# Designing an antibody against a phage minor tail protein

A site made largely of polar loops is hard to grip. It offers little greasy surface, and its hydroxyls, charges and backbone groups already have water as a partner, so a binder must replace that water with well-placed groups of its own. Here the site belongs to a minor tail protein from an unclassified Caudoviricetes phage, and the binder is an antibody Fv.

Target sequence, possibly one domain of the protein: MGYTYTDFAGLRVPDENAADDVPADLSFLAEQLDTALVLKATTVADRDSKFYDAPSGVICVVRATPSGTVSGVYIKTGNEGTATWGTLWEPPSALELTQITLNDQFTTRGTPTYDPGVYREPGGIFAQMSGAIVRVDGGQIASSSVIGYLPSGFLPLRPANDFAVAITSSSTYTTSEPKVSLSGDGTITYYGTPTNWVGFDSIRYFLAQS

Starting design: VH: QVQLQESGPGLVKPSETLSLTCTVSGFSISEDDSHWVRQAPGKGLEWLGVIDFGGREHYNTPFTSRLTISVDTSKNQFSLKLSSVTAADTAVYYCARQDYKNNWHWGQGTLVTVSS VL: EIVLTQSPDFQSVTPKEKVTITCRASQSVKKRLHWYQQKPDQSPKLLIKHASYLLSGIPSRFSGSGSGTDFTLTINSLEAEDAATYYCQQAYSYVITFGQGTKLEIK

This is the structural model for those sequences.
């Protein structure tokens, strides 16, 4: 008696029969809003510090200035007294190629456009490989050749991953499909008919979560 | 056997466009990188640019605004156009193909003189 | 731009002696460094690719070594026909560059 409630957030509002206590009503309204608003911080460190004691479920937008670019949107997944947050959204970063470590027998096919490497996709769940390799001695790449290793931080989620890959044309093509295997330790291995070059552009895989 | 042959005018007037064609015989250029390199009289080699097997172009920095390299795989040819030439562009021009093994195969070169 | 600096610029050499030419890159080119020979009025001829891989048909007296920034072309027992200008080339970056050249002459 003396209160109504808003339709969406259920905020308590004094009606015409409520006691005349403006400071109490304003304080109550402010407390209701304190965990219902989208919160703001200037950095991730600022978010963690300011909202350490906020309940799980609050949402925070991070940007350095009010007119600046949003650097992320987060939801608190931890309870009061934690700095545990999940990412709802971050702007796409410029993709940077992280080069794989090639065994000494291999080098890039052609221009640096085809440098063998891996990109981390936005969201941090997937990685995408790119590029192509040849042998430094001009020979063919044999089946079971260890090509090289994925960089630190780019290990696959699963311990065994196989991908169909592009290779050079051959008039003696066998029934075996050319593939590249990525092992859980990051080892990159070619399987298939001996070939002059191997391309990696088809390879997109789940990253191991730390 | 001659695998690459440069062709085009040996004399070009200042401010005009230098245009050369490289004709490749005996090998398809569709999986090769196609390069142009020049050498001023008495000087060293200067790489001009490439069109790679995927059709991407890369040019040496001083030439990005006036150099175009193109390929015609149906004729097995690639071409160079260098606009707004000066006497400093007088050189022997070489075409070269880079095969998938990273071997470079050069043409004989053609002297282009820029003079009024 | 990756600058390649050769040393020496010029060398007069007695036949049958060992010749060493160096190439220093301004930054690492790993093993994507190649050596060319150019005789007067001829196009360049690839001798060695990937720092150390001798091409077919090139005499075994030629060898190459190095990785990263420091590379060496060696001619073991110079022949008269080896009088030429030698260039190193890097193909590591999008912009390919050559060294300034080393001219070898026979004494």
């Amino acid at each position: 008696m003396g209160y109504t409630y808003t339709d969406f957030a259920g905020l308590r509002v004094p009606d015409e029969n409520a006691a005349d206590d403006v400071p109490a009503d304003l304080s109550f309204l402010a407390e209701q809003l304190d965990t219902a608003l989208v919160l703001k911080a200037t950095t991730v460190a600022d978010r963690d510090s300011k909202f350490y004691d906020a309940p799980s479920g609050v949402i925070c937008v991070v940007r350095a200035t009010p007119s600046g670019t949003v650097s992320g949107v987060y939801i608190k997944t931890g309870n009061e007294g934690t700095a545990t947050w999940g990412t709802l959204w971050e702007p796409p970063s410029a993709l940077e190629l992280t080069q794989i470590t090639l065994n000494d027998q291999f080098t890039t096919r052609g221009t640096p456009t085809y440098d063998p490497g891996v990109y981390r996709e936005p969201g941090g769940i997937f990685a995408q490989m790119s590029g192509a390799i040849v042998r430094v001695d001009g020979g063919q790449i044999a089946s079971s050749s260890v090509i090289g290793y994925l960089p630190s931080g780019f290990l696959p989620l699963r311990p065994a991953n196989d991908f169909a890959v592009a290779i050079t044309s051959s008039s003696t093509y066998t029934t075996s499909e050319p593939k590249v295997s990525l092992s859980g330790d990051g080892t990159i291995t070619y399987y298939g008919t001996p070939t002059n070059w191997v391309g990696f552009d088809s390879i997109r895989y789940f990253l191991a979560q730390s | 056997q001659v695998q690459l042959q440069e062709s085009g005018p040996g004399l070009v007037k200042p401010s005009e466009t230098l245009s050369l064609t490289c004709t490749v015989s005996g090998f398809s250029i569709s999986e090769d990188d196609s390069h142009w390199v020049r050498q001023a009289p008495g000087k060293g080699l200067e790489w001009l640019g490439v069109i790679d097997f995927g059709g991407r172009e890369h040019y040496n920095t001083p030439f990005t605004s006036r150099l175009t390299i193109s390929v015609d795989t149906s004729k097995n040819q690639f071409s160079l156009k260098l606009s707004s030439v000066t006497a400093a562009d007088t050189a022997v021009y070489y075409c070269a193909r880079q095969d998938y093994k990273n071997n470079w195969h050069w043409g004989q070169g053609t002297l282009v003189t820029v003079s009024s | 731009e990756i600058v390649l600096t050769q040393s020496p610029d010029f060398q007069s050499v007695t036949p049958k002696e060992k010749v060493t030419i160096t190439c220093r890159a301004s930054q690492s080119v790993k093993k994507r460094l190649h050596w060319y020979q150019q005789k007067p009025d001829q196009s360049p001829k690839l001798l060695i690719k990937h720092a150390s891989y001798l091409l077919s048909g090139i005499p075994s007296r030629f060898s190459g070594s190095g990785s990263g920034t420091d590379f060496t072309l060696t001619i073991n027992s110079l022949e008269a026909e080896d009088a030429a200008t030698y260039y190193c080339q890097q193909a590591y970056s999008y912009v390919i560059t050559f060294g300034q050249g080393t001219k070898l002459e026979i004494k």

All structures, and all verdicts on whether binding rises, falls or holds, are computed rather than measured. Binder residues are marked HC (heavy chain) or LC (light chain), and unmarked residues are the target's. Numbering is sequential along each chain. Each mutant is built on and compared with the current lead, initially the starting design.

## Mutant 1

How is the thermodynamic favourability of binding affected by mutating HC valine 50 to glycine and HC aspartate 52 to asparagine?

Prediction: It goes down. In CDR-H2, HC Asp52 hydrogen-bonds to Thr111 and Tyr114, while HC Val50 grazes Thr111. The mutant cannot be placed reliably, so lost charge and a looser backbone are only possible causes. The starting design stays.

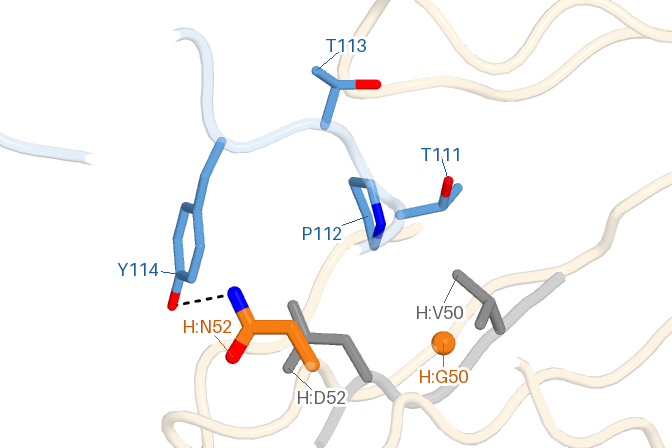
HC aspartate 52 to asparagine and valine 50 to glycine, with old side chains gray, new ones orange, and target Thr111 through Tyr114 blue. Throughout, dashed lines are the polar contacts of just the one model drawn; the text counts only contacts that most of the models share.

## Mutant 2

Does mutating HC aspartate 52 to serine and HC phenylalanine 53 to serine leave affinity intact?

Prediction: No, affinity drops sharply. HC Phe53 lies against Arg109 and Tyr114, beside the hydrogen bonds of HC Asp52. No dependable structure emerges, but serines are plausibly too small to replace either residue. Neither mutation is kept.

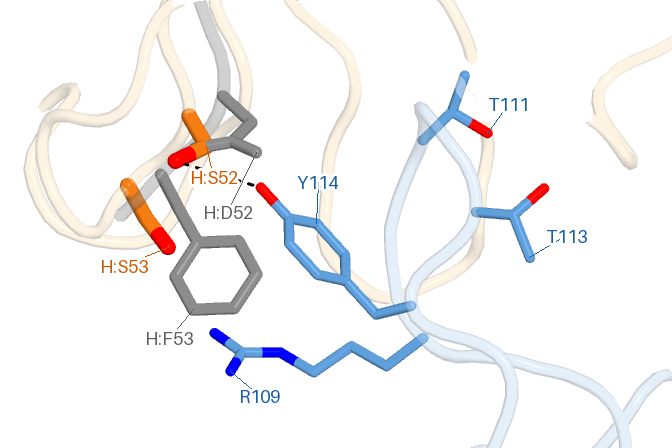
HC aspartate 52 and phenylalanine 53 to serine, near Arg109, Thr111, Thr113 and Tyr114.

## Mutant 3

Evaluate HC aspartate 52 to glutamate with LC alanine 91 to leucine: better binder, worse binder, or equivalent?

Prediction: Better binder. HC Glu52 keeps the charge and the bond to Thr111, trades the Tyr114 hydrogen bond for one to Thr113, and rests against all of these residues. LC Leu91, in CDR-L3, just brushes Pro112. Elsewhere, LC Arg32 exchanges its Asp115 salt bridge for bonds to Thr107 and the Thr108 backbone. Glutamate's reach may help, but the mutations share the credit, and both enter the current lead.

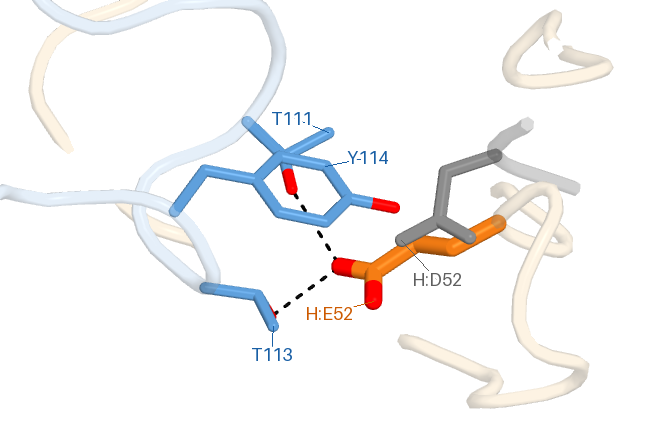
HC aspartate 52 to glutamate, beside Thr111, Thr113 and Tyr114.

## Mutant 4

What does mutating LC histidine 50 to phenylalanine and LC tyrosine 94 to tryptophan do to the strength of the complex?

Prediction: Weakens it greatly. LC His50, in CDR-L2, touches Thr107 and Val136 and hydrogen-bonds to the Val136 backbone, which phenylalanine's ring cannot do. Tryptophan may also crowd Pro112 and Thr113, where LC Tyr94 sits. Without a trustworthy structure, both explanations are guesses. The pair is dropped.

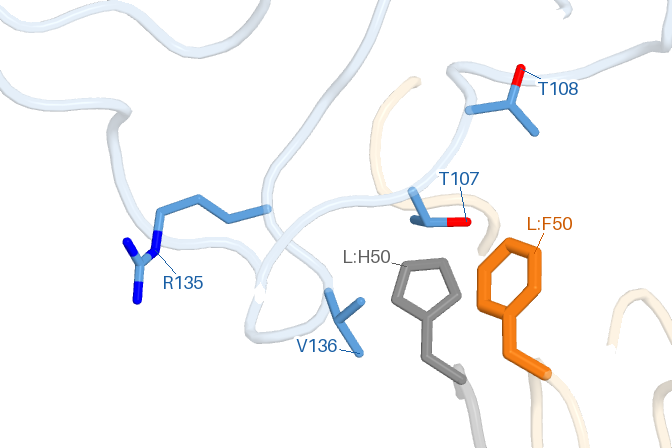
LC histidine 50 to phenylalanine, near Thr107, Thr108, Arg135 and Val136.

## Mutant 5

What happens to binding when the binder carries HC aspartate 33 to asparagine and HC lysine 101 to phenylalanine?

Prediction: Binding probably stays level. In CDR-H3, HC Phe101 replaces lysine's bond to the Gly138 backbone with packing against Val134, Gly138 and Asn196. In CDR-H1, HC Asn33 loses aspartate's hydrogen bond to Tyr114. Gains and losses may cancel, and the current lead stands.

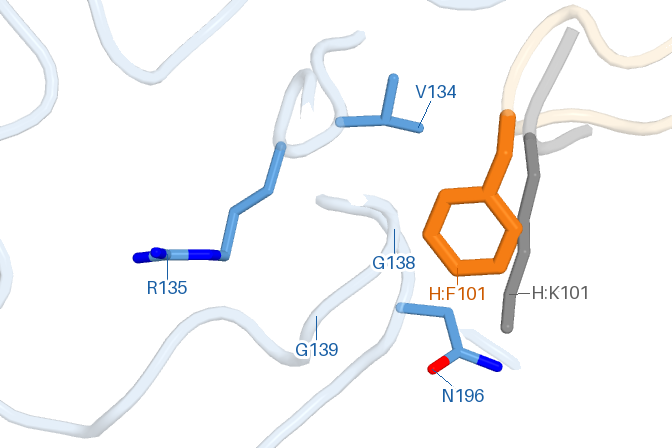
HC lysine 101 to phenylalanine, near Val134, Gly138 and Asn196.

## Mutant 6

How does the favourability of binding respond to HC aspartate 33 to asparagine with HC arginine 56 to aspartate?

Prediction: It goes down steeply. HC Arg56, in CDR-H2, leans on Thr113 in the current lead; the mutant has no reliable placement. Since HC Asn33 is tolerated in mutant 5, suspicion falls on the shorter, oppositely charged HC Asp56, although it is not tested alone. Both are discarded.

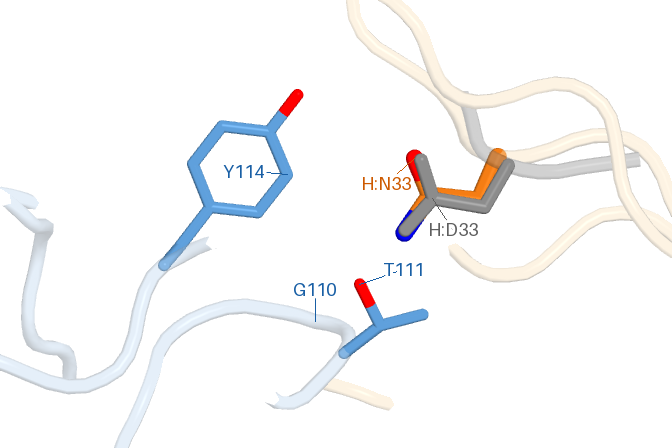
HC aspartate 33 to asparagine, beside Gly110, Thr111 and Tyr114.

## Mutant 7

Is affinity unchanged by mutating HC tyrosine 100 to glutamate and LC tyrosine 94 to phenylalanine?

Prediction: No, affinity actually increases. HC Tyr100, in CDR-H3, contacts Arg109, Asn196 and Trp197 but hydrogen-bonds only to Asn196. HC Glu100 bonds to Thr168, Asn196 and Trp197, suggesting that this cluster of donors suits a carboxylate. LC Phe94 preserves the packing against Pro112 and Thr113. Both mutations are carried forward.

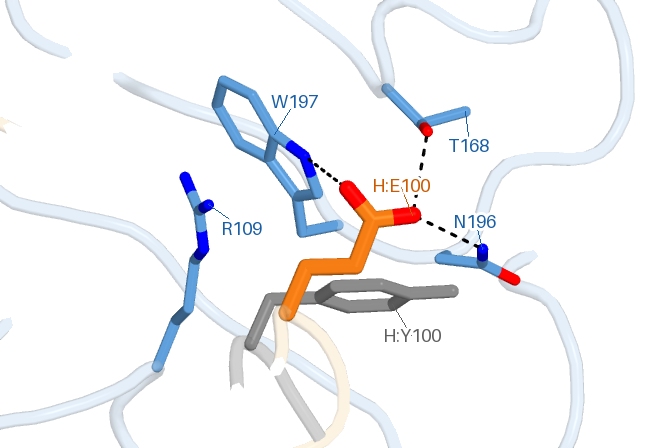
HC tyrosine 100 to glutamate, among Arg109, Thr168, Asn196 and Trp197.

## Mutant 8

Evaluate LC arginine 32 to threonine with LC phenylalanine 94 to isoleucine: better, worse, or equivalent?

Prediction: Much worse binder. LC Arg32 reaches from CDR-L1 to the backbone of Thr108 and Gly110, whereas threonine scarcely meets Thr107. LC Ile94 still contacts Pro112 and Thr113, so losing arginine's long hydrogen-bonding arm is the likelier cause. The current lead remains.

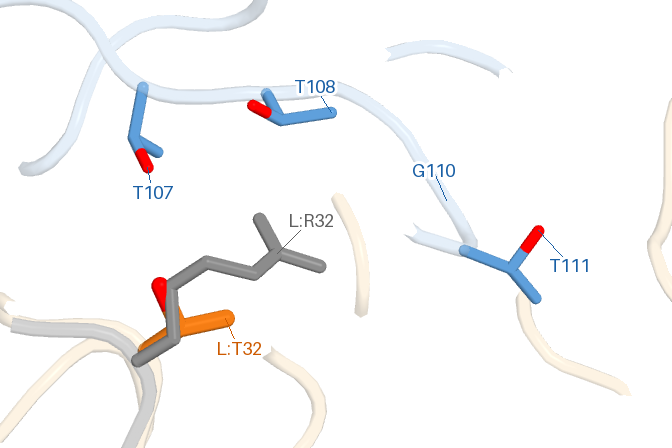
LC arginine 32 to threonine, near Thr107, Thr108, Gly110 and Thr111.

## Mutant 9

What do HC glutamate 100 to proline and HC lysine 101 to histidine do to the strength of the complex?

Prediction: They weaken it severely. Proline has no polar side-chain group, and the bonds to Thr168, Asn196 and Trp197 vanish. HC His101 retains lysine's contacts with Gly138 and Asn196, which points toward the proline as the problem. Neither is adopted.

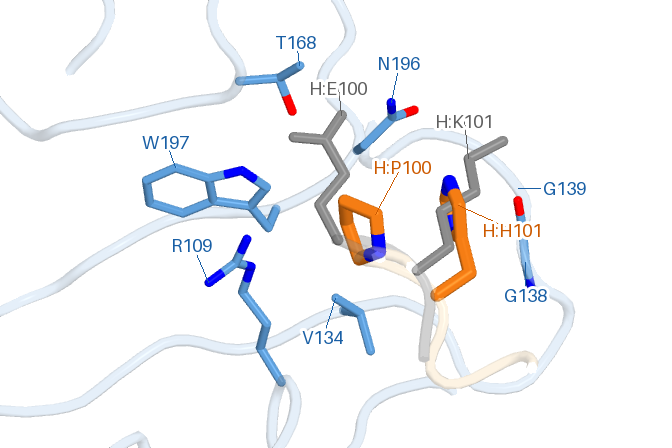
HC glutamate 100 to proline and lysine 101 to histidine, near Gly138, Thr168, Asn196 and Trp197.

## Mutant 10

What happens to binding with HC glutamate 52 to aspartate and HC glutamate 100 to tyrosine?

Prediction: Binding probably deteriorates a great deal. Both mutations restore starting residues. HC Asp52 engages Tyr114 but misses Thr111 and Thr113, while HC Tyr100 merely rests on Asn196. Losing hydrogen bonds in both patches plausibly explains the fall, and the glutamates stay.

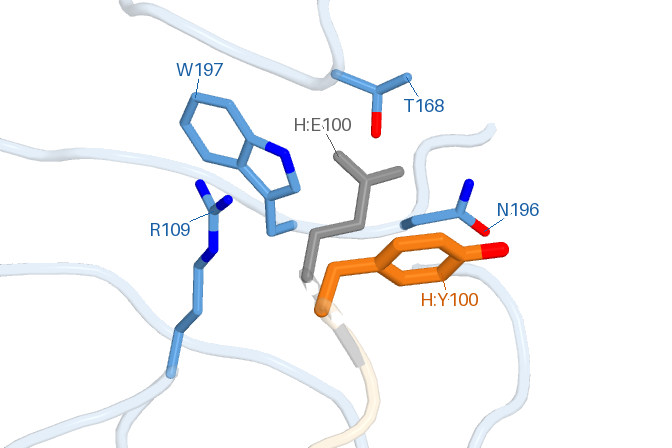
HC glutamate 100 to tyrosine, among Arg109, Thr168, Asn196 and Trp197.

## Mutant 11

How is the favourability of binding affected by HC asparagine 102 to histidine and LC tyrosine 92 to methionine?

Prediction: It goes far down. HC His102, in CDR-H3, keeps asparagine's bonds to the Thr108 and Gly110 backbone, and LC residue 92 only skims Pro112 either way. LC Arg32 loses its hold on that backbone but gains other polar contacts. The contacts do not clearly explain so large a drop. The current lead is retained.

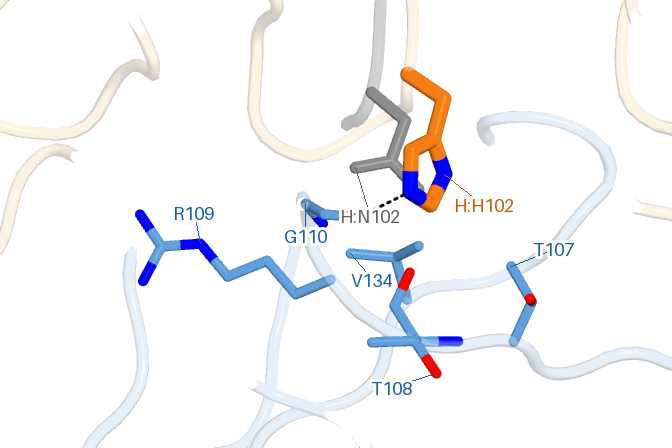
HC asparagine 102 to histidine, beside Thr108, Arg109 and Gly110.

## Mutant 12

Does mutating HC glutamate 52 to aspartate and HC glutamate 100 to proline leave affinity intact?

Prediction: No, affinity drops heavily. HC Pro100 sits against Arg109 and Trp197 without glutamate's hydrogen bonds, and HC Asp52 again engages only Tyr114. New bonds from HC Glu31 to Ser169 and Trp197 apparently cannot compensate. The mutant is set aside.

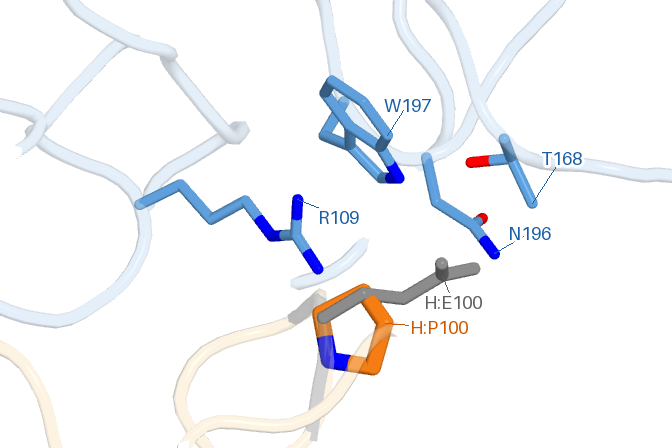
HC glutamate 100 to proline, among Arg109, Thr168, Asn196 and Trp197.

## Mutant 13

Evaluate LC lysine 30 to glutamate with LC leucine 55 to glutamine: better, worse, or equivalent?

Prediction: Better binder. The hydrogen bond from LC Lys30 to Gln99 disappears, and neither new residue, in CDR-L1 and CDR-L2 respectively, steadily touches the target. LC Arg32 swaps its backbone bonds for a salt bridge with Asp115. An indirect electrostatic effect is possible, but the contacts leave the gain unexplained. Both mutations join the current lead.

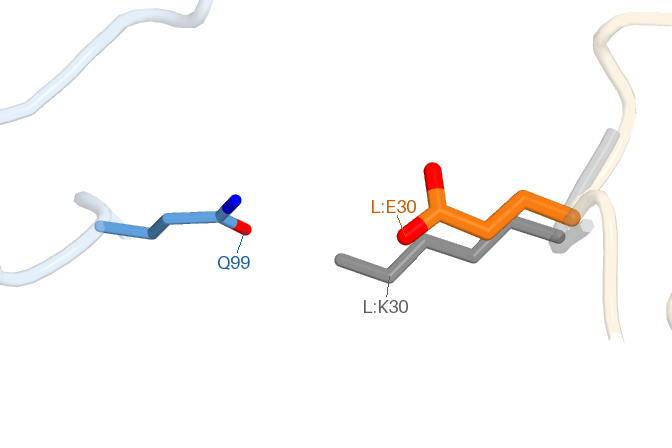
LC lysine 30 to glutamate, near Gln99.

## Mutant 14

What do LC tyrosine 53 to phenylalanine and LC phenylalanine 94 to tyrosine do to the strength of the complex?

Prediction: Nothing notable. LC Phe53, in CDR-L2, still lies against Asp137 and adds Gly138. LC Tyr94 keeps its predecessor's packing and adds hydrogen bonds to Thr113, which perhaps only repay the cost of shedding water. The current lead is unchanged.

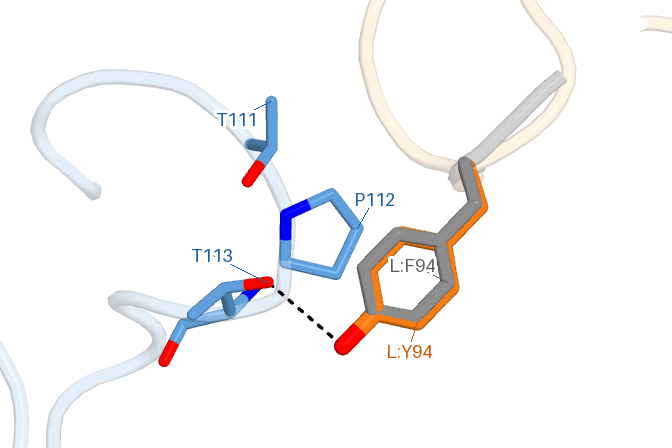
LC phenylalanine 94 to tyrosine, beside Thr111, Pro112 and Thr113.

## Mutant 15

What happens to binding when the binder carries HC aspartate 33 to tyrosine and HC glutamate 52 to arginine?

Prediction: Binding probably deteriorates sharply. HC Arg52 forfeits the threonine hydrogen bonds and brings positive charge close to Arg109. HC Tyr33 settles against Gly110 and Thr111, but HC Phe53 loses its contacts with Arg109 and Tyr114. Repulsion and crowding may both contribute. Neither mutation survives.

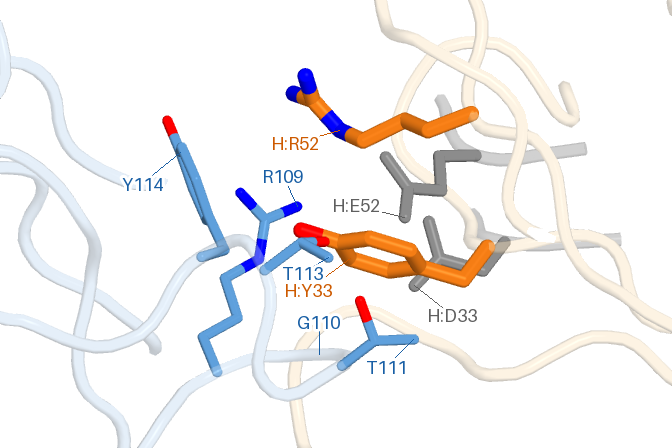
HC glutamate 52 to arginine and aspartate 33 to tyrosine, near Arg109, Thr111, Thr113 and Tyr114.

## Mutant 16

How is the favourability of binding affected by HC glutamate 52 to aspartate and LC valine 95 to proline?

Prediction: It is essentially unaffected. HC Asp52 again gives up Thr111 and Thr113, while LC residue 95, in CDR-L3, has no steady target contact before or after. Either proline compensates indirectly, or the shorter acid costs little, which would implicate HC position 100 in mutants 10 and 12. The current lead holds.

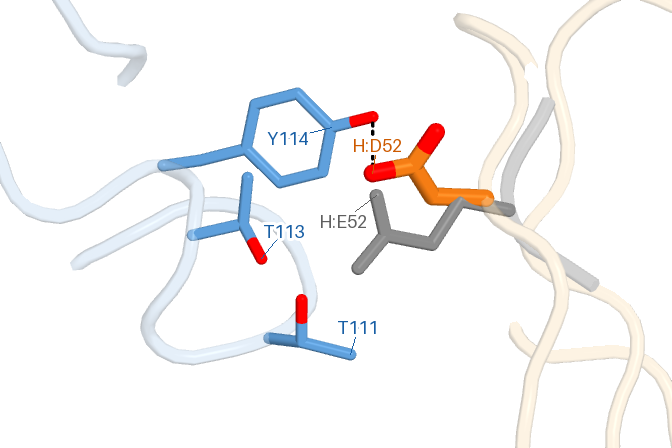
HC glutamate 52 to aspartate, beside Thr111, Thr113 and Tyr114.

## Mutant 17

Does mutating HC aspartate 33 to arginine and HC glutamate 52 to aspartate leave affinity intact?

Prediction: No, affinity drops steeply. HC Asp33 lightly touches Gly110, Thr111 and Tyr114, and the mutant yields no dependable structure. Because HC Asp52 is tolerated in mutant 16, a bulky cation facing the Arg109 loop is the stronger suspect. Neither mutation is kept.

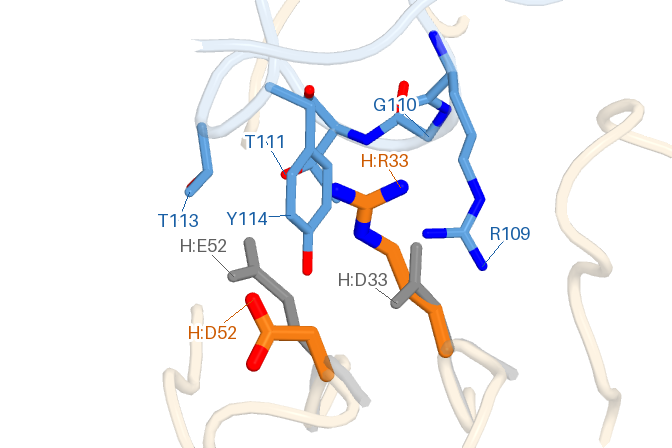
HC glutamate 52 to aspartate and aspartate 33 to arginine, laid onto the current lead's pose near Arg109, Gly110, Thr111 and Tyr114.

## What this target wants

The best design is mutant 13, which carries HC Glu52 and Glu100 with LC Glu30, Gln55, Leu91 and Phe94. It is predicted to bind far better than the start, with moderate confidence in the modelled interface.

Final design: VH: QVQLQESGPGLVKPSETLSLTCTVSGFSISEDDSHWVRQAPGKGLEWLGVIEFGGREHYNTPFTSRLTISVDTSKNQFSLKLSSVTAADTAVYYCARQDEKNNWHWGQGTLVTVSS VL: EIVLTQSPDFQSVTPKEKVTITCRASQSVEKRLHWYQQKPDQSPKLLIKHASYLQSGIPSRFSGSGSGTDFTLTINSLEAEDAATYYCQQLYSFVITFGQGTKLEIK

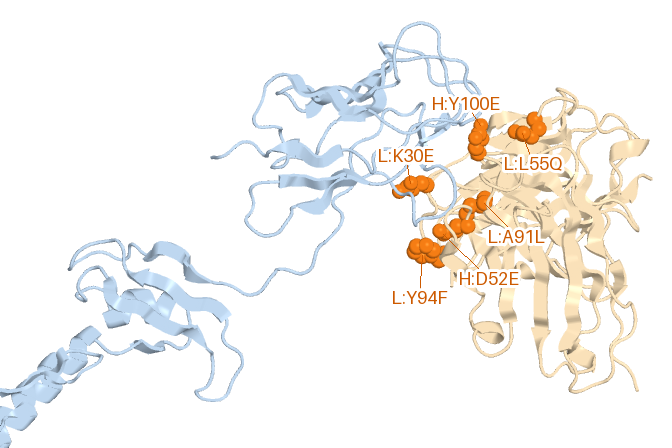
The final complex, with the target pale blue, the binder pale orange and side chains that differ from the start as orange spheres.

The predictions favor acids at two places: glutamate at HC 100, facing Thr168, Asn196 and Trp197, and a carboxylate at HC 52, facing Thr111 through Tyr114. At the latter, glutamate reaches further, although aspartate can serve alongside LC Pro95. They also favor keeping the ring of HC Phe53 against Arg109 and Tyr114, the long LC Arg32 near Thr108 and Asp115, and the polar LC His50 at the Val136 backbone. Either phenylalanine or tyrosine suits LC 94, over Pro112 and Thr113.

The predictions disfavor arginine at HC 33 or 52, proline at HC 100, and shrinking the main contact residues. They also suggest caution in replacing HC Arg56, HC Asn102 or LC Tyr92. Because every mutant pairs two mutations, each of these single-position preferences remains an inference.